The target is the dinitrogenase iron-molybdenum cofactor protein from Clostridium, or possibly one domain of it.

Target sequence: MNYKVAFVSNDGKNVNENFETSRKLFIFEIKENIAEYLETRESSLCFEERGHNEKHMKTLLNLISDCKAIFVKNIGYMSLVFLKFNGIKAFETDYSISDVIEGILSSAFEI

Starting minibinder sequence: NADDEPVTDEELSEMFRLFSSMSPEYRKRADQILKEYFGRDDEGLQRGFRRALRALKELQKEQEEEERRQ

Every structure and every effect on binding described here is a computed prediction of the interface, not a measurement.

## Variant 1: F19Y and R40E

The calculation favors F19Y with R40E over the starting design, and this variant becomes the working design. In the binder's first helix, Y19 rests against target M78 as F19 did, keeping an aromatic ring beside the methionine. Loop position 40 makes no lasting contact with either side chain, and binder G39 loses its backbone hydrogen bond to target Y77. These contacts do not explain the gain.

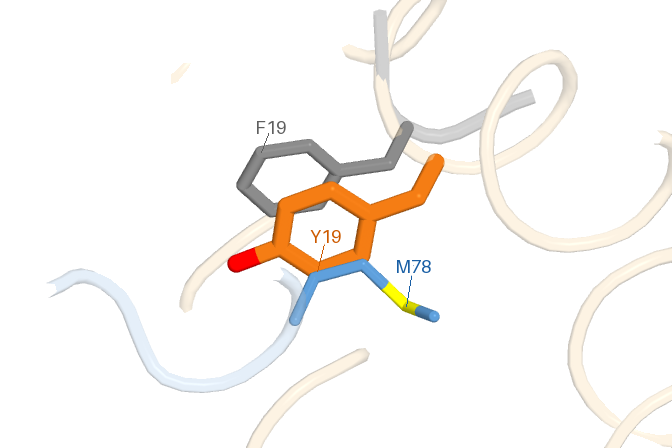
F19Y beside target M78, with the old side chain in gray, the new one in orange and the target in blue. In every panel, a dashed line is a polar contact in that particular model; the discussion ignores those that don't recur across predictions.

## Variant 2: Y19L and F38N

Y19L with F38N is strongly disfavored. L19 still meets target M78, but the binder's pose shifts. Loop residue F38 lay against target V81, whereas N38 lies against target Y77, and binder R17 loses its salt bridge to target E54. A small, polar asparagine is probably a poor cover for hydrophobic V81, although the loss of the ring at 19 may also contribute.

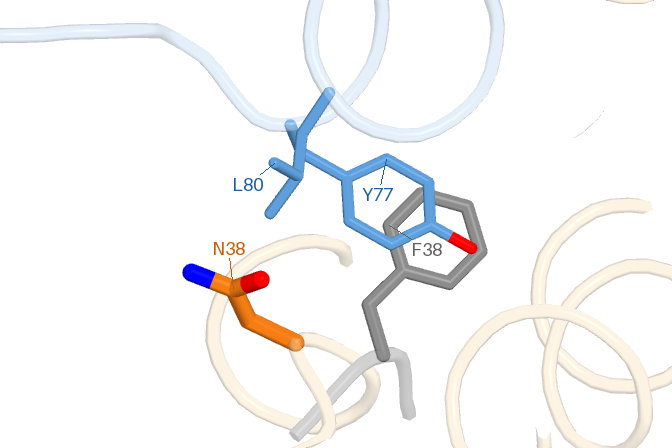
F38N with target Y77 and L80, the old binder laid onto the new pose.

## Variant 3: S13K and R27L

The calculation weighs heavily against S13K and R27L. Binder S13, in the first helix, hydrogen-bonds to target E54 and K58, while K13 holds neither. A short hydroxyl can serve both an acid and a base, whereas lysine is long and could be repelled by K58. Position 27, in the second helix, stays off the target, so the lost bonds are the likelier cause.

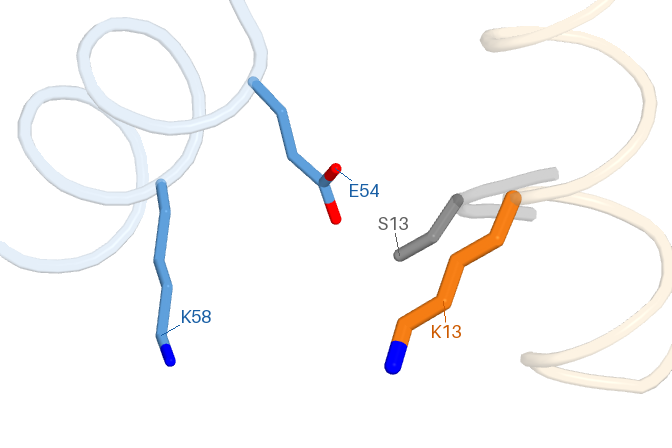
S13K with target E54 and K58.

## Variant 4: G39P and L45P

Two proline swaps, G39P and L45P, are favored together and join the working design. In the loop, P39 gains a backbone hydrogen bond to target K84 that G39 lacked. In the third helix, P45 gives up the contacts L45 made with target V81, K84 and F85. Meanwhile binder F38 gains a backbone bond to target Y77 and reaches F85, and binder L34 meets target M78. Proline restricts the backbone, so the pair may hold the loop in a better-fitting shape.

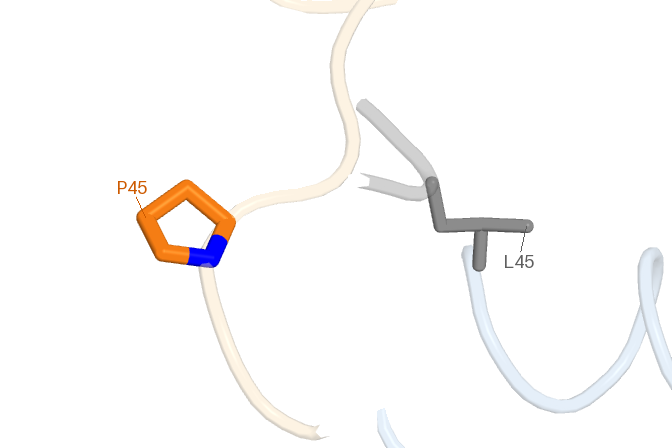
L45P, with the old binder laid onto the new pose and no target residue close enough to draw.

## Variant 5: D42W and F49L

Combining D42W with F49L is disfavored by a wide margin. Binder D42, in the loop, only grazes target K84, while W42 lies against both K84 and F85. In the third helix, L49 keeps the contact F49 had with F85. However, binder E40 parts from target L80, and binder Q46 from K84. The bulky tryptophan may displace its neighbors, or leucine may cover F85 less well than a ring.

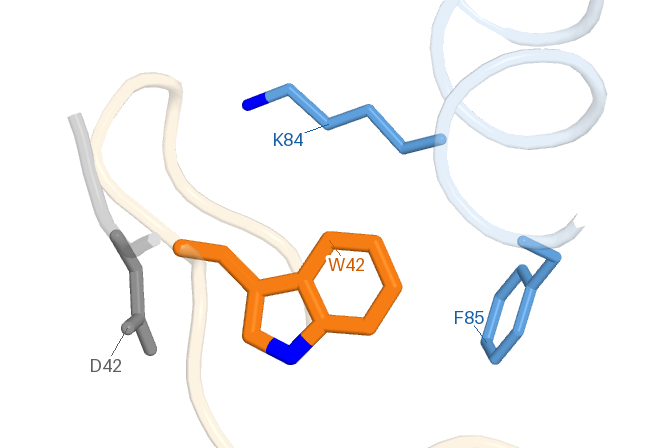
D42W with target K84 and F85.

## Variant 6: L12F and K35R

L12F and K35R are also strongly disfavored. Both keep their partners: position 12, in the first helix, meets target F82 and F85, and position 35, in the second, meets target Y77. The losses come elsewhere, as binder S13 lets go of target K58, and binder R17 and E40 no longer nestle against target E54 and L80. A larger residue at 12 could be nudging the helix out of place.

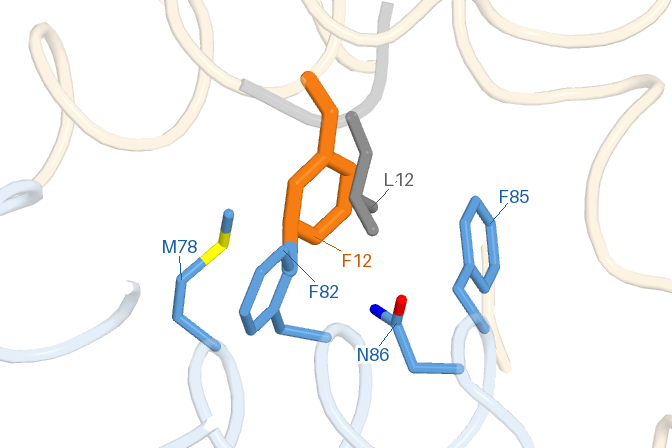
L12F with target M78, F82, F85 and N86.

## Variant 7: M15R and K35R

With M15R and K35R, the calculation turns sharply against the design. No reliable binding arrangement emerges, so the new contacts cannot be read. Previously, M15 in the binder's first helix touched target M78, and binder K35 touched target Y77. A charge against hydrophobic M78 would plausibly be costly, but K35R appears in the previous variant too and cannot be cleared.

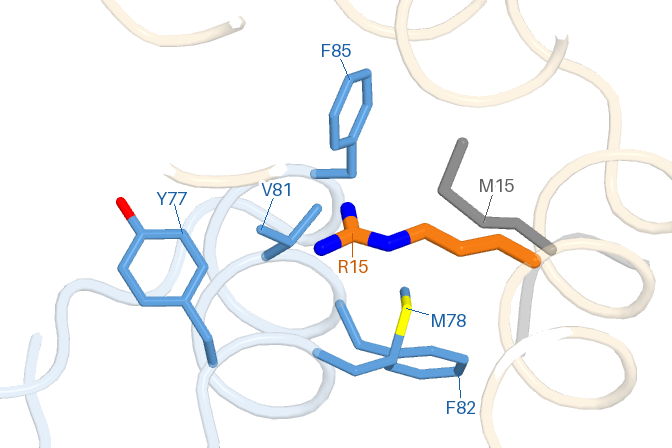
M15R with target Y77, M78, V81, F82 and F85, the variant laid onto the earlier design's pose.

## Variant 8: S13R and F49Y

The pairing of S13R and F49Y is heavily disfavored. Binder R13 forms a salt bridge with target E54 but lacks the serine's bond to target K58, while binder Y49 stays on target F85. Binder F16 loses target F82, and R17 and E40 again lose their close fit against target E54 and L80. Together with S13K, this suggests that a long, positive side chain suits position 13 poorly, even when it finds the acid.

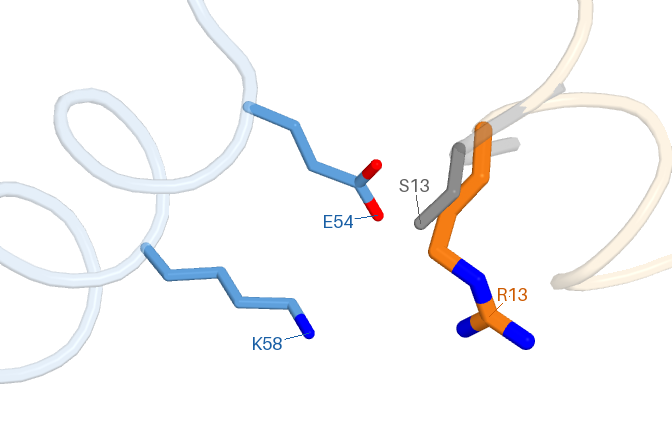
S13R with target E54 and K58.

## Variant 9: R17Y and D42W

R17Y alongside D42W is strongly disfavored by the calculation. In the first helix, Y17 loses both the close contact and the salt bridge that R17 had with target E54. Binder W42 again covers target K84 and F85, and both it and binder E40 gain backbone bonds to K84. Yet the contacts of E40 with target L80 and of binder Q46 with K84 vanish once more, as does the salt bridge from binder E43 to target K89. The added contacts apparently do not repay these losses.

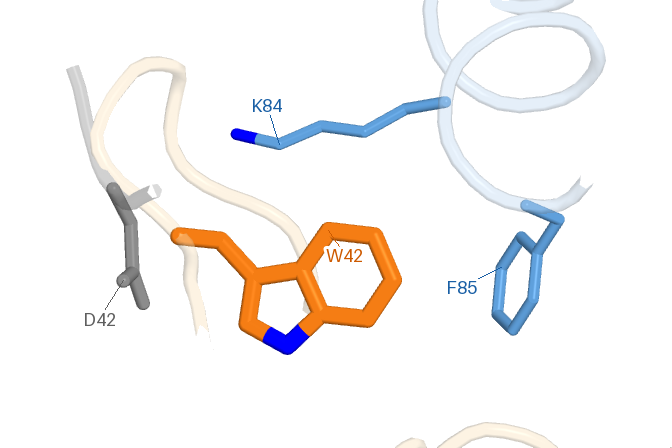
D42W with target K84 and F85.

## Variant 10: L12K and E43Q

The calculation strongly disfavors L12K with E43Q. Binder K12 still lies against target F82 and F85, but brings a charge to rings that probably prefer leucine. In the loop, Q43 escapes the nearby like charge of target E110 but forfeits the salt bridge E43 made with target K89. Binder V7 also leaves F85. Either swap could account for the decline.

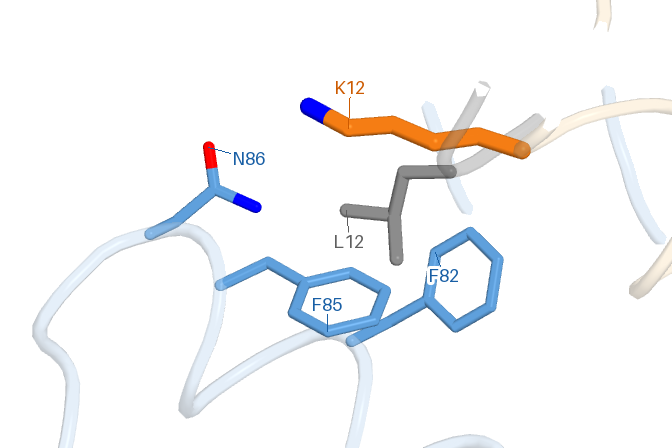
L12K with target F82, F85 and N86.

## Variant 11: V7F and E40Q

V7F and E40Q are disfavored, though less severely. Near the binder's N-terminus, loop residue F7 touches target F85 as V7 did. Binder Q40 remains against target Y77 and L80 but lacks the backbone hydrogen bond from E40 to Y77. Since that bond involves the main chain, its loss may reflect a small movement of the loop.

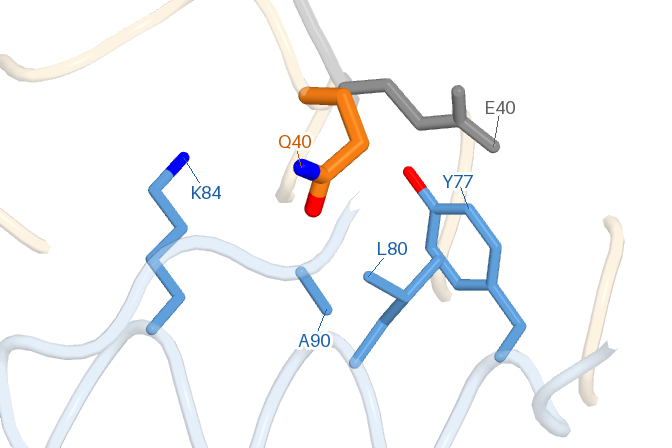
E40Q with target Y77, L80, K84 and A90.

## Variant 12: F16E and F49L

Introducing F16E and F49L gives a strongly disfavored variant. F16, in the binder's first helix, spans target H52, N53, E54, M57, M78 and F82. E16 hydrogen-bonds to H52 but abandons M78 and F82, and places an acid beside E54. Binder L49 keeps target F85, though binder F38 loses it, and the polar links to target K58 and K89 break. Removing the central ring is a likely cause, but F49L was also in the strongly disfavored variant 5.

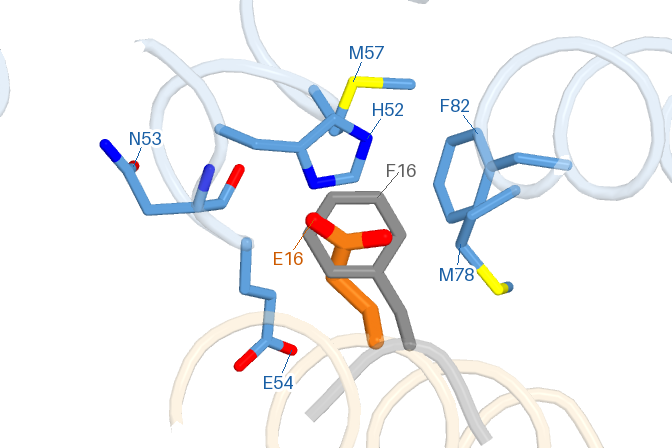
F16E with target H52, N53, E54, M57, M78 and F82.

## Variant 13: R17Y and R27H

R17Y paired with R27H is disfavored. Binder Y17 merely brushes target E54 and cannot replace the arginine's salt bridge, while position 27 remains away from the target. Binder P45 takes over from Q46 against target K84. Both variants carrying R17Y lose ground, which supports a role for the charge pair, and the milder loss here hints that D42W added harm in variant 9.

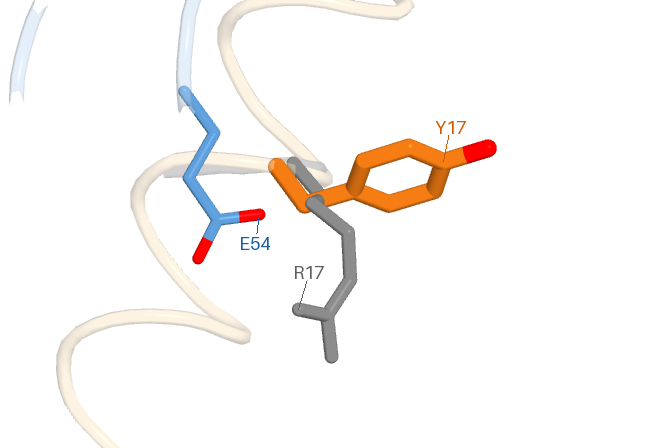
R17Y with target E54.

## Variant 14: S23N and K61A

The calculation is indifferent to S23N and K61A, and the working design stands. Binder position 23 lies in a loop and position 61 in the third helix. Neither engages the target before or after its swap, which fits the unchanged outcome.

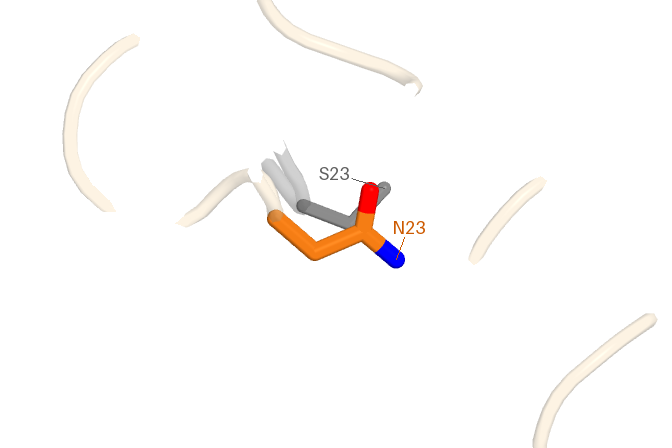
S23N, with no target residue close enough to draw.

## Variant 15: E25K and Q46E

E25K with Q46E is neither favored nor disfavored, and is not carried forward. Position 25, in the binder's second helix, stays clear of the target. In the third helix, E46 keeps the contact Q46 had with target F85 but loses target K84, forming no salt bridge despite the opposite charges. That contact with K84 seems dispensable.

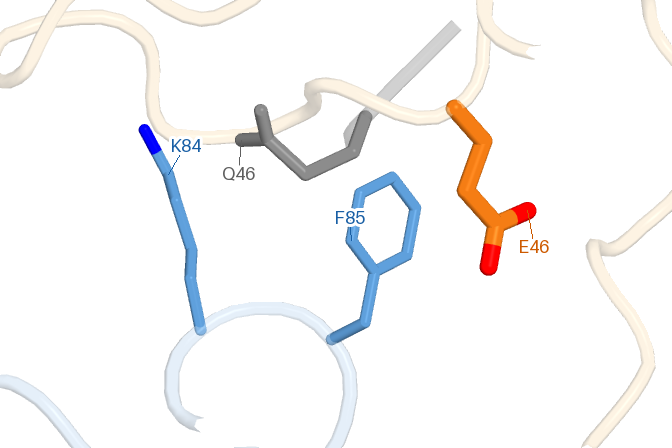
Q46E with target K84 and F85.

## Variant 16: E25K and F38L

The calculation favors E25K with F38L, and both enter the working design. Binder K25 again makes no contact. L38 preserves the backbone bond to target Y77 and the hydrophobic contacts with target V81 and F85. Around it, binder E40 gains a backbone bond to target K84, and binder P45 replaces Q46 against K84 and F85, while binder E43 loses its salt bridge to target K89. The smaller leucine may let the loop settle more snugly, though neither swap is tested alone.

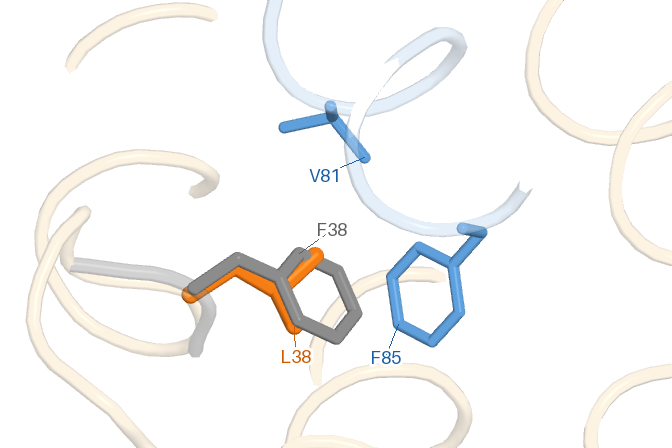
F38L with target V81 and F85.

## Variant 17: V7A and L38M

Together, V7A and L38M are disfavored. Binder A7 still touches target F85, and binder M38 retains the leucine's links to target Y77, V81 and F85. The contacts therefore do not explain the decline, although alanine offers less surface and methionine is more flexible.

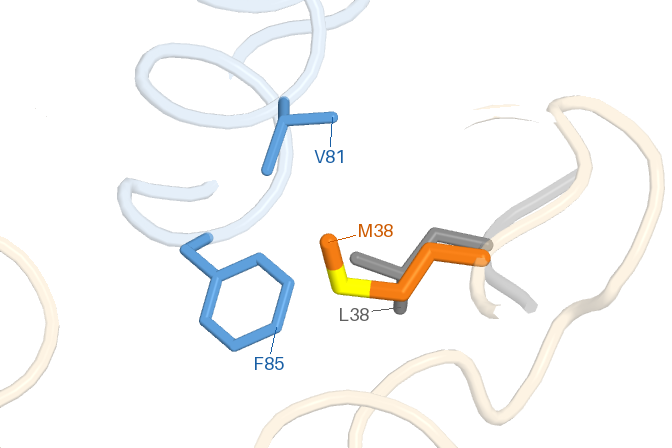
L38M with target V81 and F85.

## The resulting design

The best design overall is variant 16, carrying F19Y, E25K, F38L, G39P, R40E and L45P. The calculation strongly favors it over the start and models its interface with confidence.

Final sequence: NADDEPVTDEELSEMFRLYSSMSPKYRKRADQILKEYLPEDDEGPQRGFRRALRALKELQKEQEEEERRQ

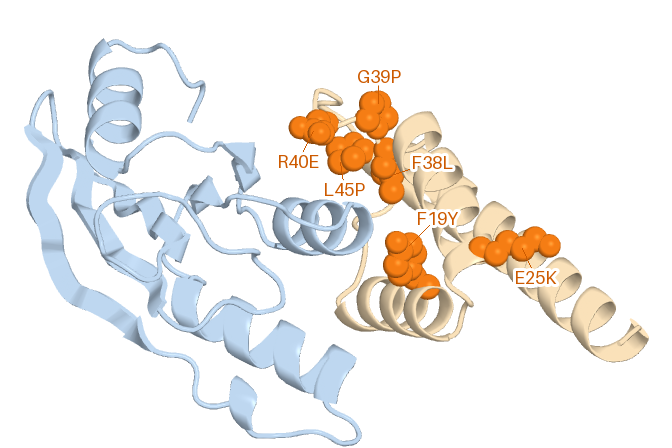
The final complex, with the target in pale blue, the binder in pale orange and side chains that differ from the start as orange spheres.

## What the target wants from a binder

The predictions favor hydrophobic cover for the target's helical patch of Y77, M78, V81, F82 and F85. The binder supplies it through V7, L12, M15, F16, Y19, L34, L38 and F49, with K35 lying against Y77. The preferred pattern has rings at 16, 19 and 49 and medium-sized nonpolar side chains at 7, 12, 15 and 38.

Beside this patch, the predictions favor a small hydrogen-bonding serine at binder position 13 and an arginine at 17, both directed at target E54. They also favor a loop, spanning binder L38, P39, E40 and D42 and followed by P45, whose backbone bonds to target Y77 and K84.

Because the swaps come in pairs, the warnings about single positions remain inferences. The calculation disfavors variants with a charge at 12, 15 or 16, asparagine at 38, a long basic residue at 13, arginine at 35, tyrosine at 17, or extra bulk at 7, 12 or 42, even when the new side chain adds a contact of its own.